# Mutating a nanobody against a bacterial carrier domain

The target is a bacterial carrier domain-containing protein.

Target sequence: MLDEKQLKDTVLAYVKDEYVEDEEEADELTPDTPLISGGIVDSFSMVSLKVFLEKRYQIQIPDADATPQSFDTVNKIVELVKRFKGE

Starting nanobody, numbered sequentially along the chain: QVQLQESGGGLVQAGGSLRLSCTVSGRIGDFAATGWFRQAAGKGREFVAAMRWNRDKTYHTDSVKGRFTISKDSAKNTMYLQMNSLKPEDTAVYYCAHVGLPVAVRDLEDYDNWGQGTQVTVSS

Predicted starting complex, target first:
């Protein structure tokens, strides 16, 4: 069963650990922080993040659904994962 | 799938240094990570350090920061762990681990290739 709070915490921690080099910026990151439009996650990193989600949650996210808008915040990513996990 | 060849373990006095090596045979993908985990007697396997091959990104557990340095030689497909200022609590079997996909590098369950381990013993 998919725990929404745990999903959110996992995605947030992954983004902080992988894409934020400055500890102060990492501490300020929230589930609503713009990732793509805020310059934290670029196109290559978005592909990497998509593959991480697919492996971790055993889902396939079609390329048409993996857009800068749908990946722009941790909350939006959480909703995308929930949609393809069927929960 | 890849194979991992570890070397460099041994017995050392507290305050001493060792350098571990892990050579990855096979294709290293664009998102691949390789890391070191350790297991002290009677304890679970824990994260030590990791790196990604396609960028200058390294990861260390807090207890080894400033003492251990992870590095790579991409021409030899070899990862190194330079361990300085060794303490008795660093005594463990050290395992090299590798995964070809983007994963949370600190999570041992996400790695799918493991070395056989090399013993590091730090005497007081």
């Amino acid at each position: 069963m998919l725990d929404e709070k745990q999903l959110k915490d996992t995605v947030l921690a992954y983004v902080k650990d992988e894409y934020v080099e400055d500890e102060e910026e990492a501490d300020e990151l929230t589930p609503d922080t713009p990732l793509i439009s805020g310059g934290i996650v670029d196109s290559f990193s978005m592909v990497s993040l998509k593959v991480f989600l697919e492996k971790r949650y055993q889902i396939q996210i079609p390329d048409a659904d993996a857009t800068p808008q749908s990946f722009d915040t941790v909350n939006k990513i959480v909703e995308l994962v929930k949609r393809f996990k069927g929960e | 799938q890849v194979q991992l060849q570890e070397s460099g373990g041994g017995l050392v006095q507290a305050g001493g240094s060792l350098r571990l090596s892990c050579t990855v045979s096979g294709r290293i993908g664009d998102f691949a990570a390789t890391g070191w985990f350790r297991q002290a007697a009677g304890k679970g396997r824990e994260f030590v350090a990791a790196m990604r091959w396609n960028r200058d990104k390294t990861y260390h557990t807090d207890s080894v920061k400033g003492r251990f340095t992870i590095s790579k030689d991409s021409a030899k497909n070899t990862m190194y762990l330079q361990m300085n200022s060794l303490k008795p609590e660093d005594t463990a079997v050290y395992y090299c681990a590798h995964v070809g996909l983007p994963v949370a590098v600190r999570d041992l369950e996400d790695y799918d290739n493991w070395g056989q381990g090399t013993q590091v013993t730090v005497s007081s």

All structures and changes in binding described here were computed, not measured.

## 1. R55Y + D110N

With R55Y + D110N in place, predicted binding fell sharply. The binder's R55, in CDR2, had only grazed target E18 and Y19, and D110, in CDR3, had no lasting contact. The variant had no reliable pose, and such faint contacts did not explain the drop. The starting design remained the parent.

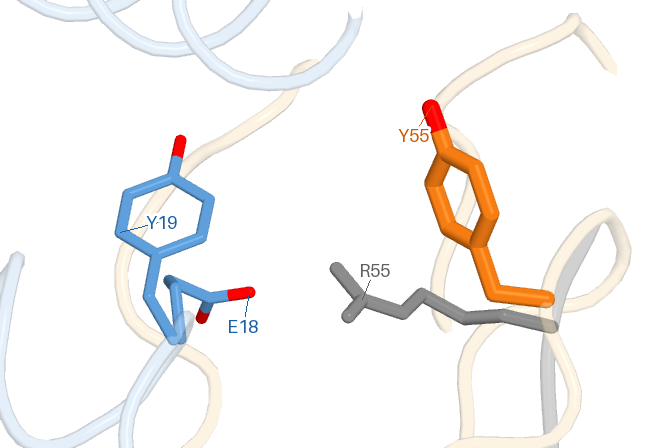
R55Y beside target E18 and Y19, with the old side chain gray, the new one orange and target residues blue. In every panel, a dashed line is a polar contact in that particular model; the text goes by what most predictions agree on, which may be fewer bonds.

## 2. F31Y + R106T

Recognition of the target was predicted to deteriorate with F31Y + R106T. In the parent, F31 in CDR1 rested against target F44 and S48, while R106 in CDR3 formed a salt bridge with target D17. Tyrosine adds a polar hydroxyl to the ring, and threonine cannot supply arginine's charge. Either could have mattered, but the variant could not be placed with confidence.

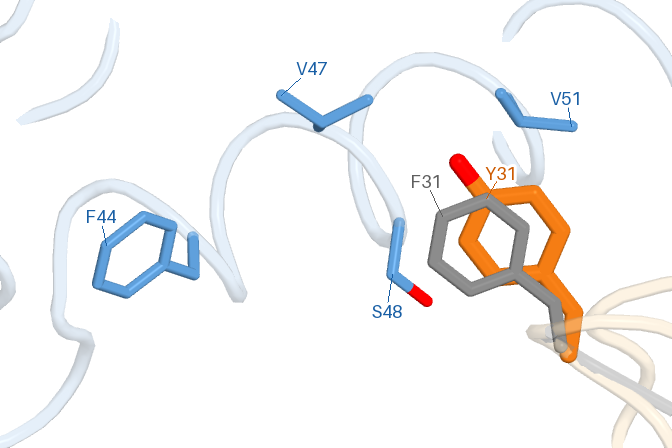
F31Y with target F44, V47, S48 and V51.

## 3. Y59N + R106E

With Y59N + R106E, the binder's modelled hold on the target loosened. Y59 in CDR2 had lain against target D17 and E18 and hydrogen-bonded to E18. Asparagine offers much less packing surface, and glutamate at 106 would put a negative charge where arginine had paired with D17. Repulsion was a plausible cause, though no dependable pose emerged to show it.

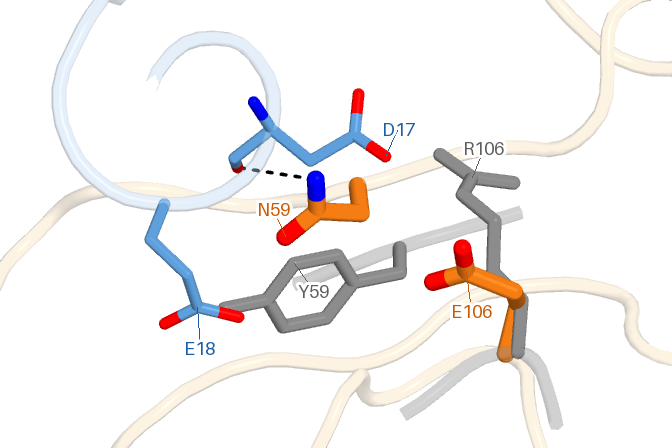
Y59N + R106E with target D17 and E18.

## 4. R52K

R52K left the binder about as sticky toward the target as before, by prediction. Lysine kept this CDR2 position's salt bridge with target E18, suggesting that either positive side chain could serve. The binder's D110 also picked up a salt bridge with target R56, to no clear benefit. The mutation was not kept.

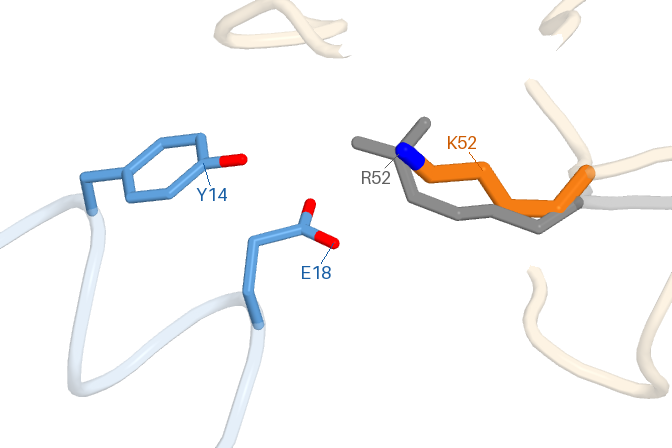
R52K with target Y14 and E18.

## 5. K57R

With K57R in place, computed binding stayed level. The binder's K57, in CDR2, donated a hydrogen bond to the backbone of target D17. Arginine preserved that bond and added packing against target E18, but the extra contact brought no evident advantage, and the parent was retained.

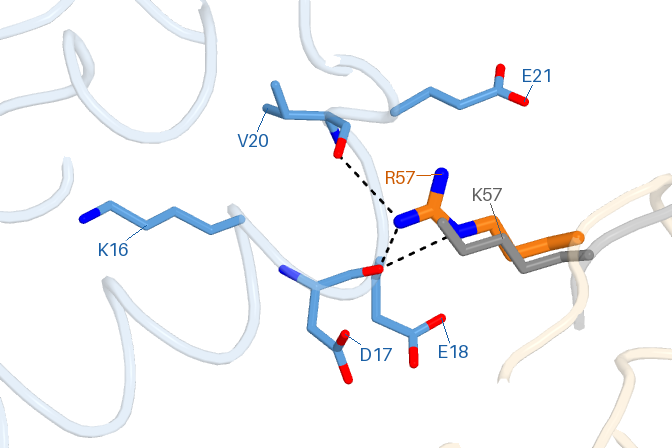
K57R with target K16, D17, E18, V20 and E21.

## 6. R55E + L101F

Predicted recognition continued essentially unaltered under R55E + L101F. Glutamate at binder position 55 gave up arginine's glancing contacts, while phenylalanine at 101, in CDR3, leaned on target K55 as leucine had. Elsewhere, the binder's D110 paired with target R56, but its F31 and V103 lost their packing on target F44 and K55, respectively. Gains and losses may have cancelled, and neither mutation was carried forward.

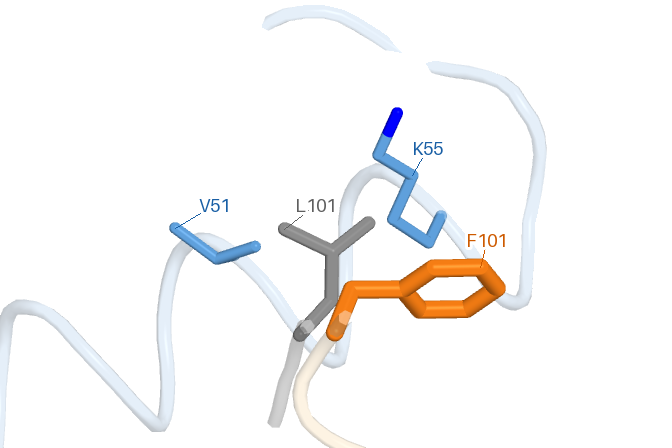
L101F with target V51 and K55.

## 7. Y59L + A104P

With Y59L + A104P, the predicted hold tightened greatly. In CDR3, A104 had hardly reached target Y14 and F52, whereas proline packed against both rings. Leucine at 59 stayed against target D17 but gave up tyrosine's packing and hydrogen bond with E18.

The binder's F31 also gained target V51, its R55 settled against target Y19, and its K57 bonded to the backbone of target V20, although its P102 left target S48. Better nonpolar contact with the two rings offered a likely explanation, but the mutations were not tested separately. This variant became the parent.

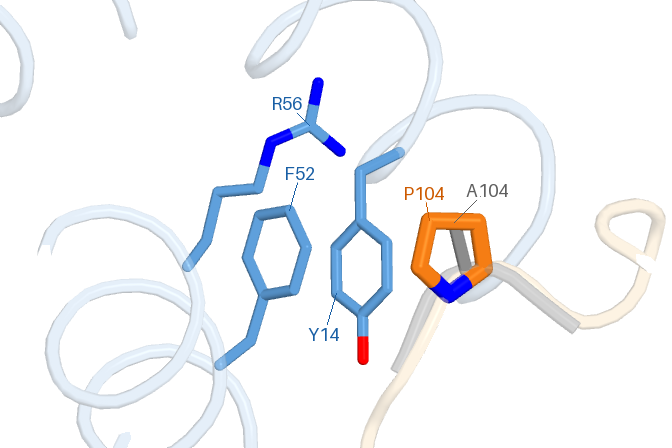
A104P with target Y14, F52 and R56.

## 8. F31S + R106V

F31S + R106V rendered the binder far less sticky in the prediction. The parent's F31 covered target F44, S48 and V51, a largely nonpolar patch that little serine would struggle to fill. Valine at 106 could not replace the salt bridge to target D17. With two anchors plausibly removed at once, no trustworthy pose was found.

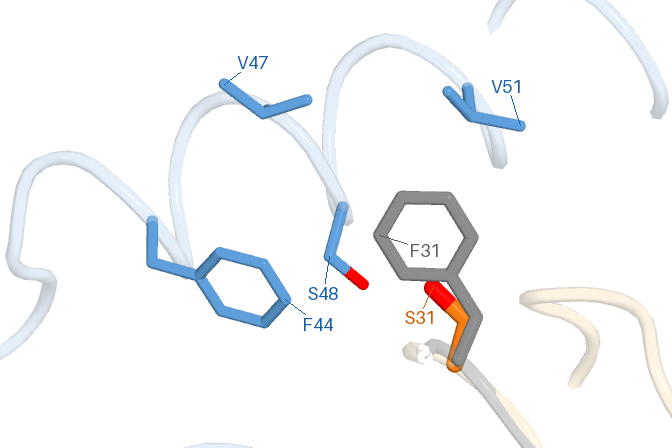
F31S, with the variant laid onto the parent's pose, near target F44, V47, S48 and V51.

## 9. F31Y + R55K

With F31Y + R55K in place, modelled binding fell. Tyrosine at 31 kept target S48 and V51 but lost F44. Lysine at binder position 55 preserved arginine's salt bridge and backbone hydrogen bond with target E18, yet no longer packed on Y19. The binder's K57 gained packing on target D17. Each mutation thus shed a contact with an aromatic residue, and either loss might have been responsible.

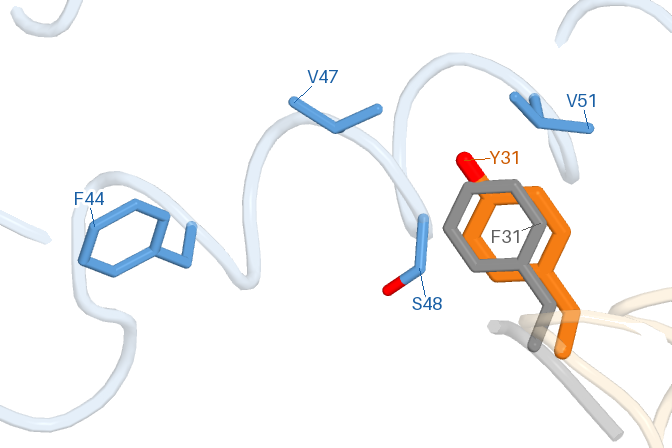
F31Y near target F44, V47, S48 and V51.

## 10. F31N + P104G

Recognition was expected to deteriorate severely with F31N + P104G. Asparagine put a small polar group in place of the ring that had covered target F44, S48 and V51. Glycine removed the side chain lying against target Y14 and F52, and probably made CDR3 more flexible. The pose was too uncertain to read, but the result was consistent with a need for nonpolar bulk at one or both sites.

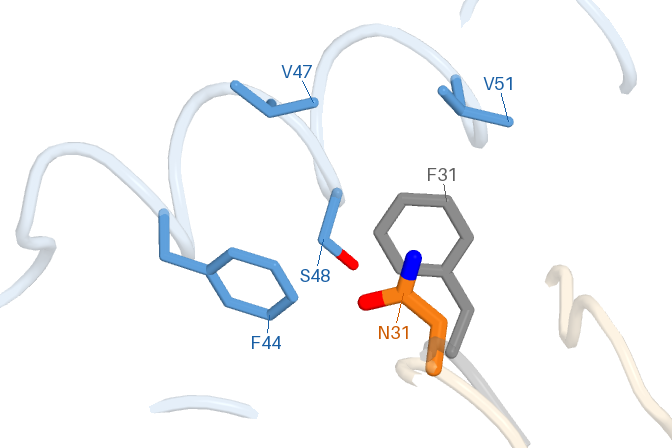
F31N, with the variant superimposed on the parent's pose, near target F44, V47, S48 and V51.

## 11. T58A + P104I

With T58A + P104I, the computed hold tightened. Position 58 in CDR2 made no persistent contact as either threonine or alanine. Isoleucine at 104 packed on target F52, where proline had touched both F52 and Y14. The binder's K57 gained packing on target D17, while its F31 lost target V51 and its P102 lost a backbone hydrogen bond to target Y14.

These contacts did not readily explain the gain, though they showed that proline was not essential at 104. Both mutations passed into the new parent.

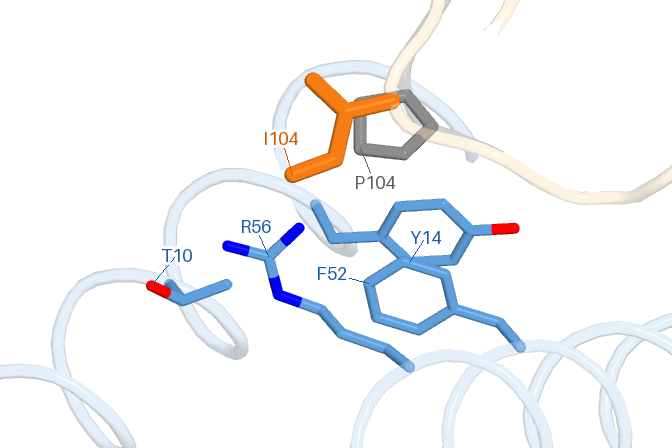
P104I with target T10, Y14, F52 and R56.

## 12. K57R + L59Y

K57R + L59Y made the binder much less sticky, according to the model. Arginine at 57 added a hydrogen bond to the backbone of target K16 but stopped packing on V20. The restored tyrosine at 59 hydrogen-bonded to target E18 and the D17 backbone. The binder's R52, I104 and D110 gained contacts too, with target E18, Y14 and R56, respectively.

The richer set of contacts did not account for the decline. Because K57R alone had been neutral, suspicion fell on tyrosine, though that earlier test used a different parent.

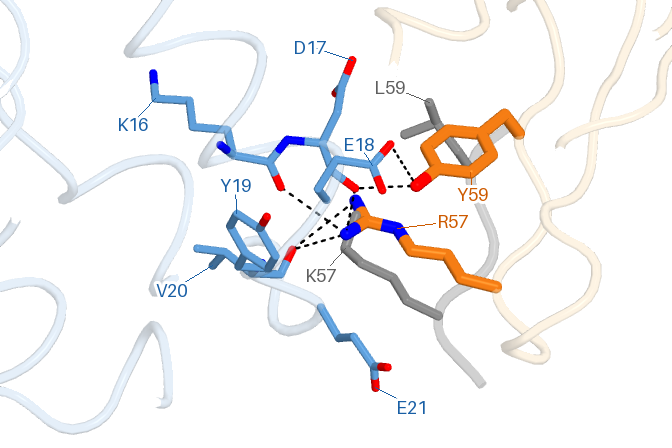
K57R + L59Y along target residues K16 to E21.

## 13. D110N

With D110N in place, predicted binding rose. Neither aspartate nor asparagine at this CDR3 position touched the target consistently, but the binder's F31 regained its packing on target V51. Removing a negative charge may have suited the acidic target or altered how the loop sat. The same mutation had been part of the much weaker first variant, which suggested that R55Y or the different background was responsible there. D110N was adopted into the parent.

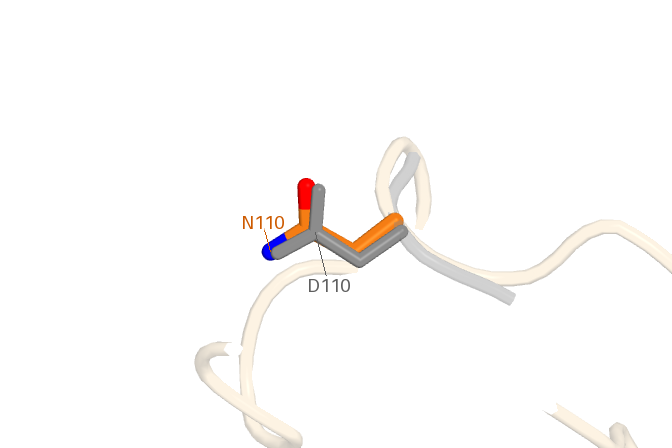
D110N, with no target residue close enough to be drawn.

## 14. R55K + L59N

Modelled recognition deteriorated steeply under R55K + L59N. Lysine at binder position 55 formed a salt bridge and a backbone hydrogen bond with target E18, but lacked arginine's packing on Y19. Asparagine at 59 merely brushed target D17, against which leucine had packed. The binder's R106 gained some packing on D17, yet the new contacts apparently could not make up for those lost.

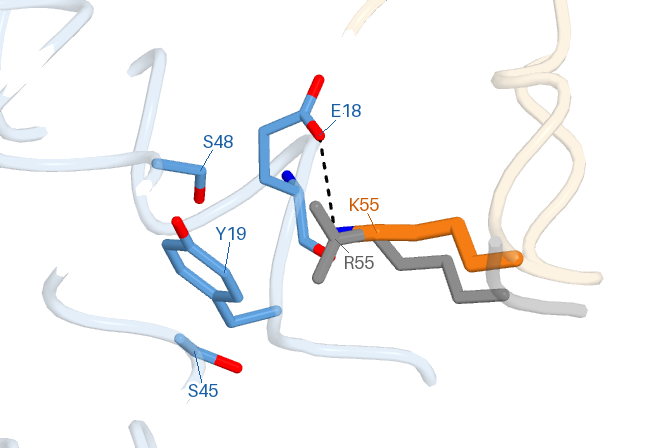
R55K with target E18, Y19, S45 and S48.

## 15. P102V + V103I

With P102V + V103I, the predicted hold loosened drastically. In the parent's CDR3, P102 sat against target V51 and F52, and V103 lightly touched target Y14, E18 and F52. The variant docked differently: V102 only skimmed target A13, while I103 packed on target D9 and made a backbone hydrogen bond to K16. Proline's rigid ring may have helped shape the loop for the original site.

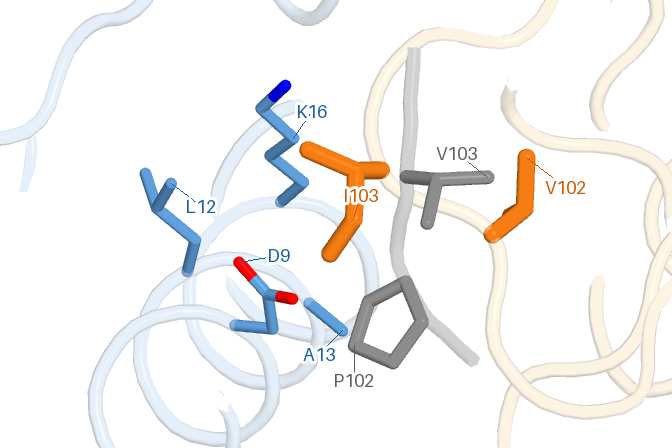
P102V + V103I, with the parent laid onto the new pose, near target D9, L12, A13 and K16.

## 16. R52L + K57P

R52L + K57P left the binder far less sticky in the computation, with no credible pose. The parent's R52 had formed a salt bridge with target E18. Its K57 had lain along target D17, E18, V20 and E21, bonding to the backbone of D17 and V20. Neither leucine nor proline offers a charge or a side-chain hydrogen bond, so both seemed poorly matched to this acidic stretch.

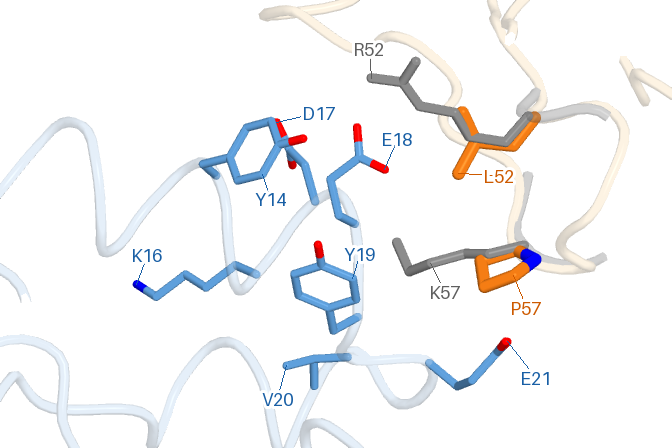
R52L + K57P, with the variant laid onto the parent's pose, near target Y14 and K16 to E21.

## 17. R55H + P102A

With R55H + P102A in place, expected binding fell heavily and the pose shifted. Histidine at 55 traded packing on target Y19 for packing and a hydrogen bond with E18. Alanine at 102 made only faint contact with target Y14 and F52, losing proline's fit against V51 and F52.

The binder's F31 moved from target S48 to F52, its R52 picked up target Y14 and D17, and its K57 lost packing on target D17 and V20. For a second time, replacing P102 coincided with a disturbed pose.

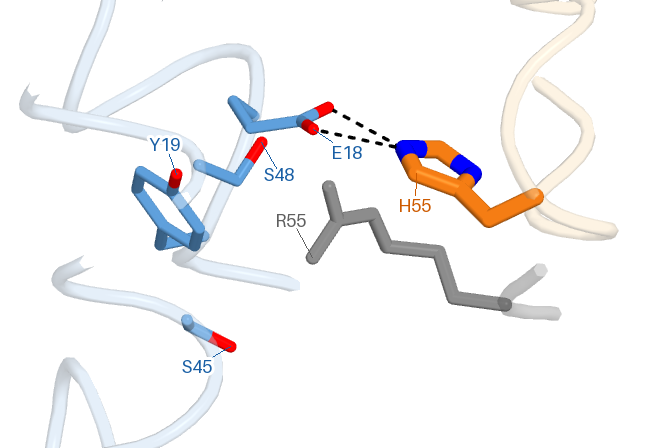
R55H with target E18, Y19, S45 and S48.

## 18. F31Y + L101P

Recognition was predicted to deteriorate greatly with F31Y + L101P. Tyrosine at 31 held on to target S48 but lost V51. Proline at 101 packed on target K55, which the parent's leucine had scarcely reached. The hydroxyl may have fitted the nonpolar patch poorly, or the added proline may have strained CDR3. The parent was retained.

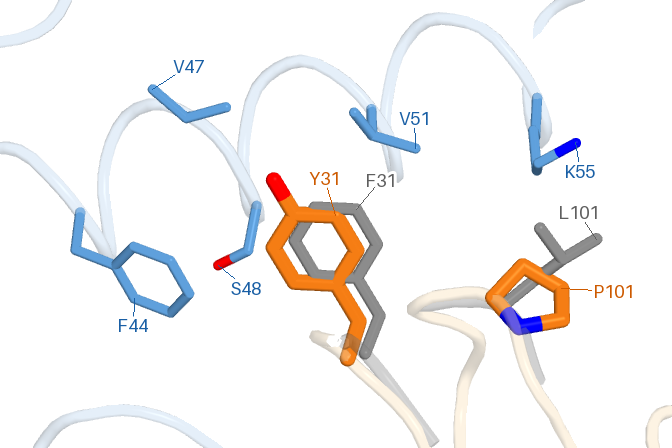
F31Y + L101P with target F44, V47, S48, V51 and K55.

## What this target wants from a binder

The best design was variant 13, carrying T58A + Y59L + A104I + D110N relative to the start. It had a confidently modelled interface and far better predicted binding than the starting nanobody.

Final sequence: QVQLQESGGGLVQAGGSLRLSCTVSGRIGDFAATGWFRQAAGKGREFVAAMRWNRDKALHTDSVKGRFTISKDSAKNTMYLQMNSLKPEDTAVYYCAHVGLPVIVRDLENYDNWGQGTQVTVSS

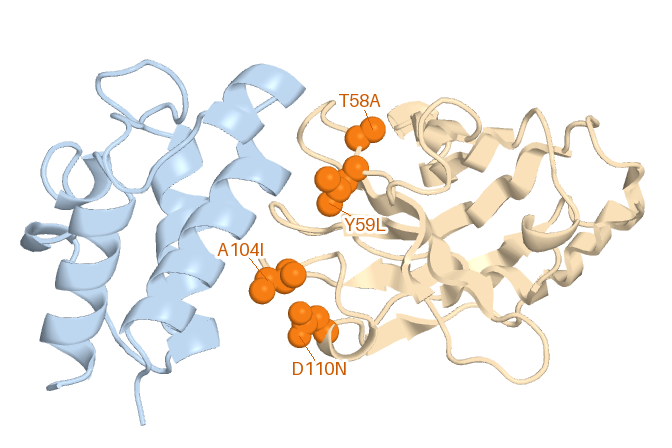
The final complex, with the target pale blue, the binder pale orange and side chains that differ from the start as orange spheres.

The predictions favored positive side chains facing the target's acidic stretch. The binder's R52 paired with target E18, its R106 paired with D17, and its K57 bonded to the backbone of D17 and V20. Lysine at 52 and arginine at 57 were each tolerated in the starting design. The binder's R55 packed on target Y19, and the one variant that replaced it without a predicted cost came before that packing appeared.

They also favored nonpolar side chains on the neighboring surface: phenylalanine at 31 against target S48 and V51, proline at 102 against V51 and F52, and isoleucine at 104 against F52. The best design also had leucine at 59 against target D17 and neutral asparagine at 110, the only mutation shown to help on its own.

The changes to avoid were polar replacements for F31, including tyrosine, loss of P102, loss of the positive charges at 52, 57 and 106, and a swap of L59 for tyrosine or asparagine. Each was tested alongside another mutation, so these warnings remain inferences. Extra hydrogen bonds and salt bridges were no guarantee of better predicted binding, and the strongest designs combined charge pairing with close nonpolar packing.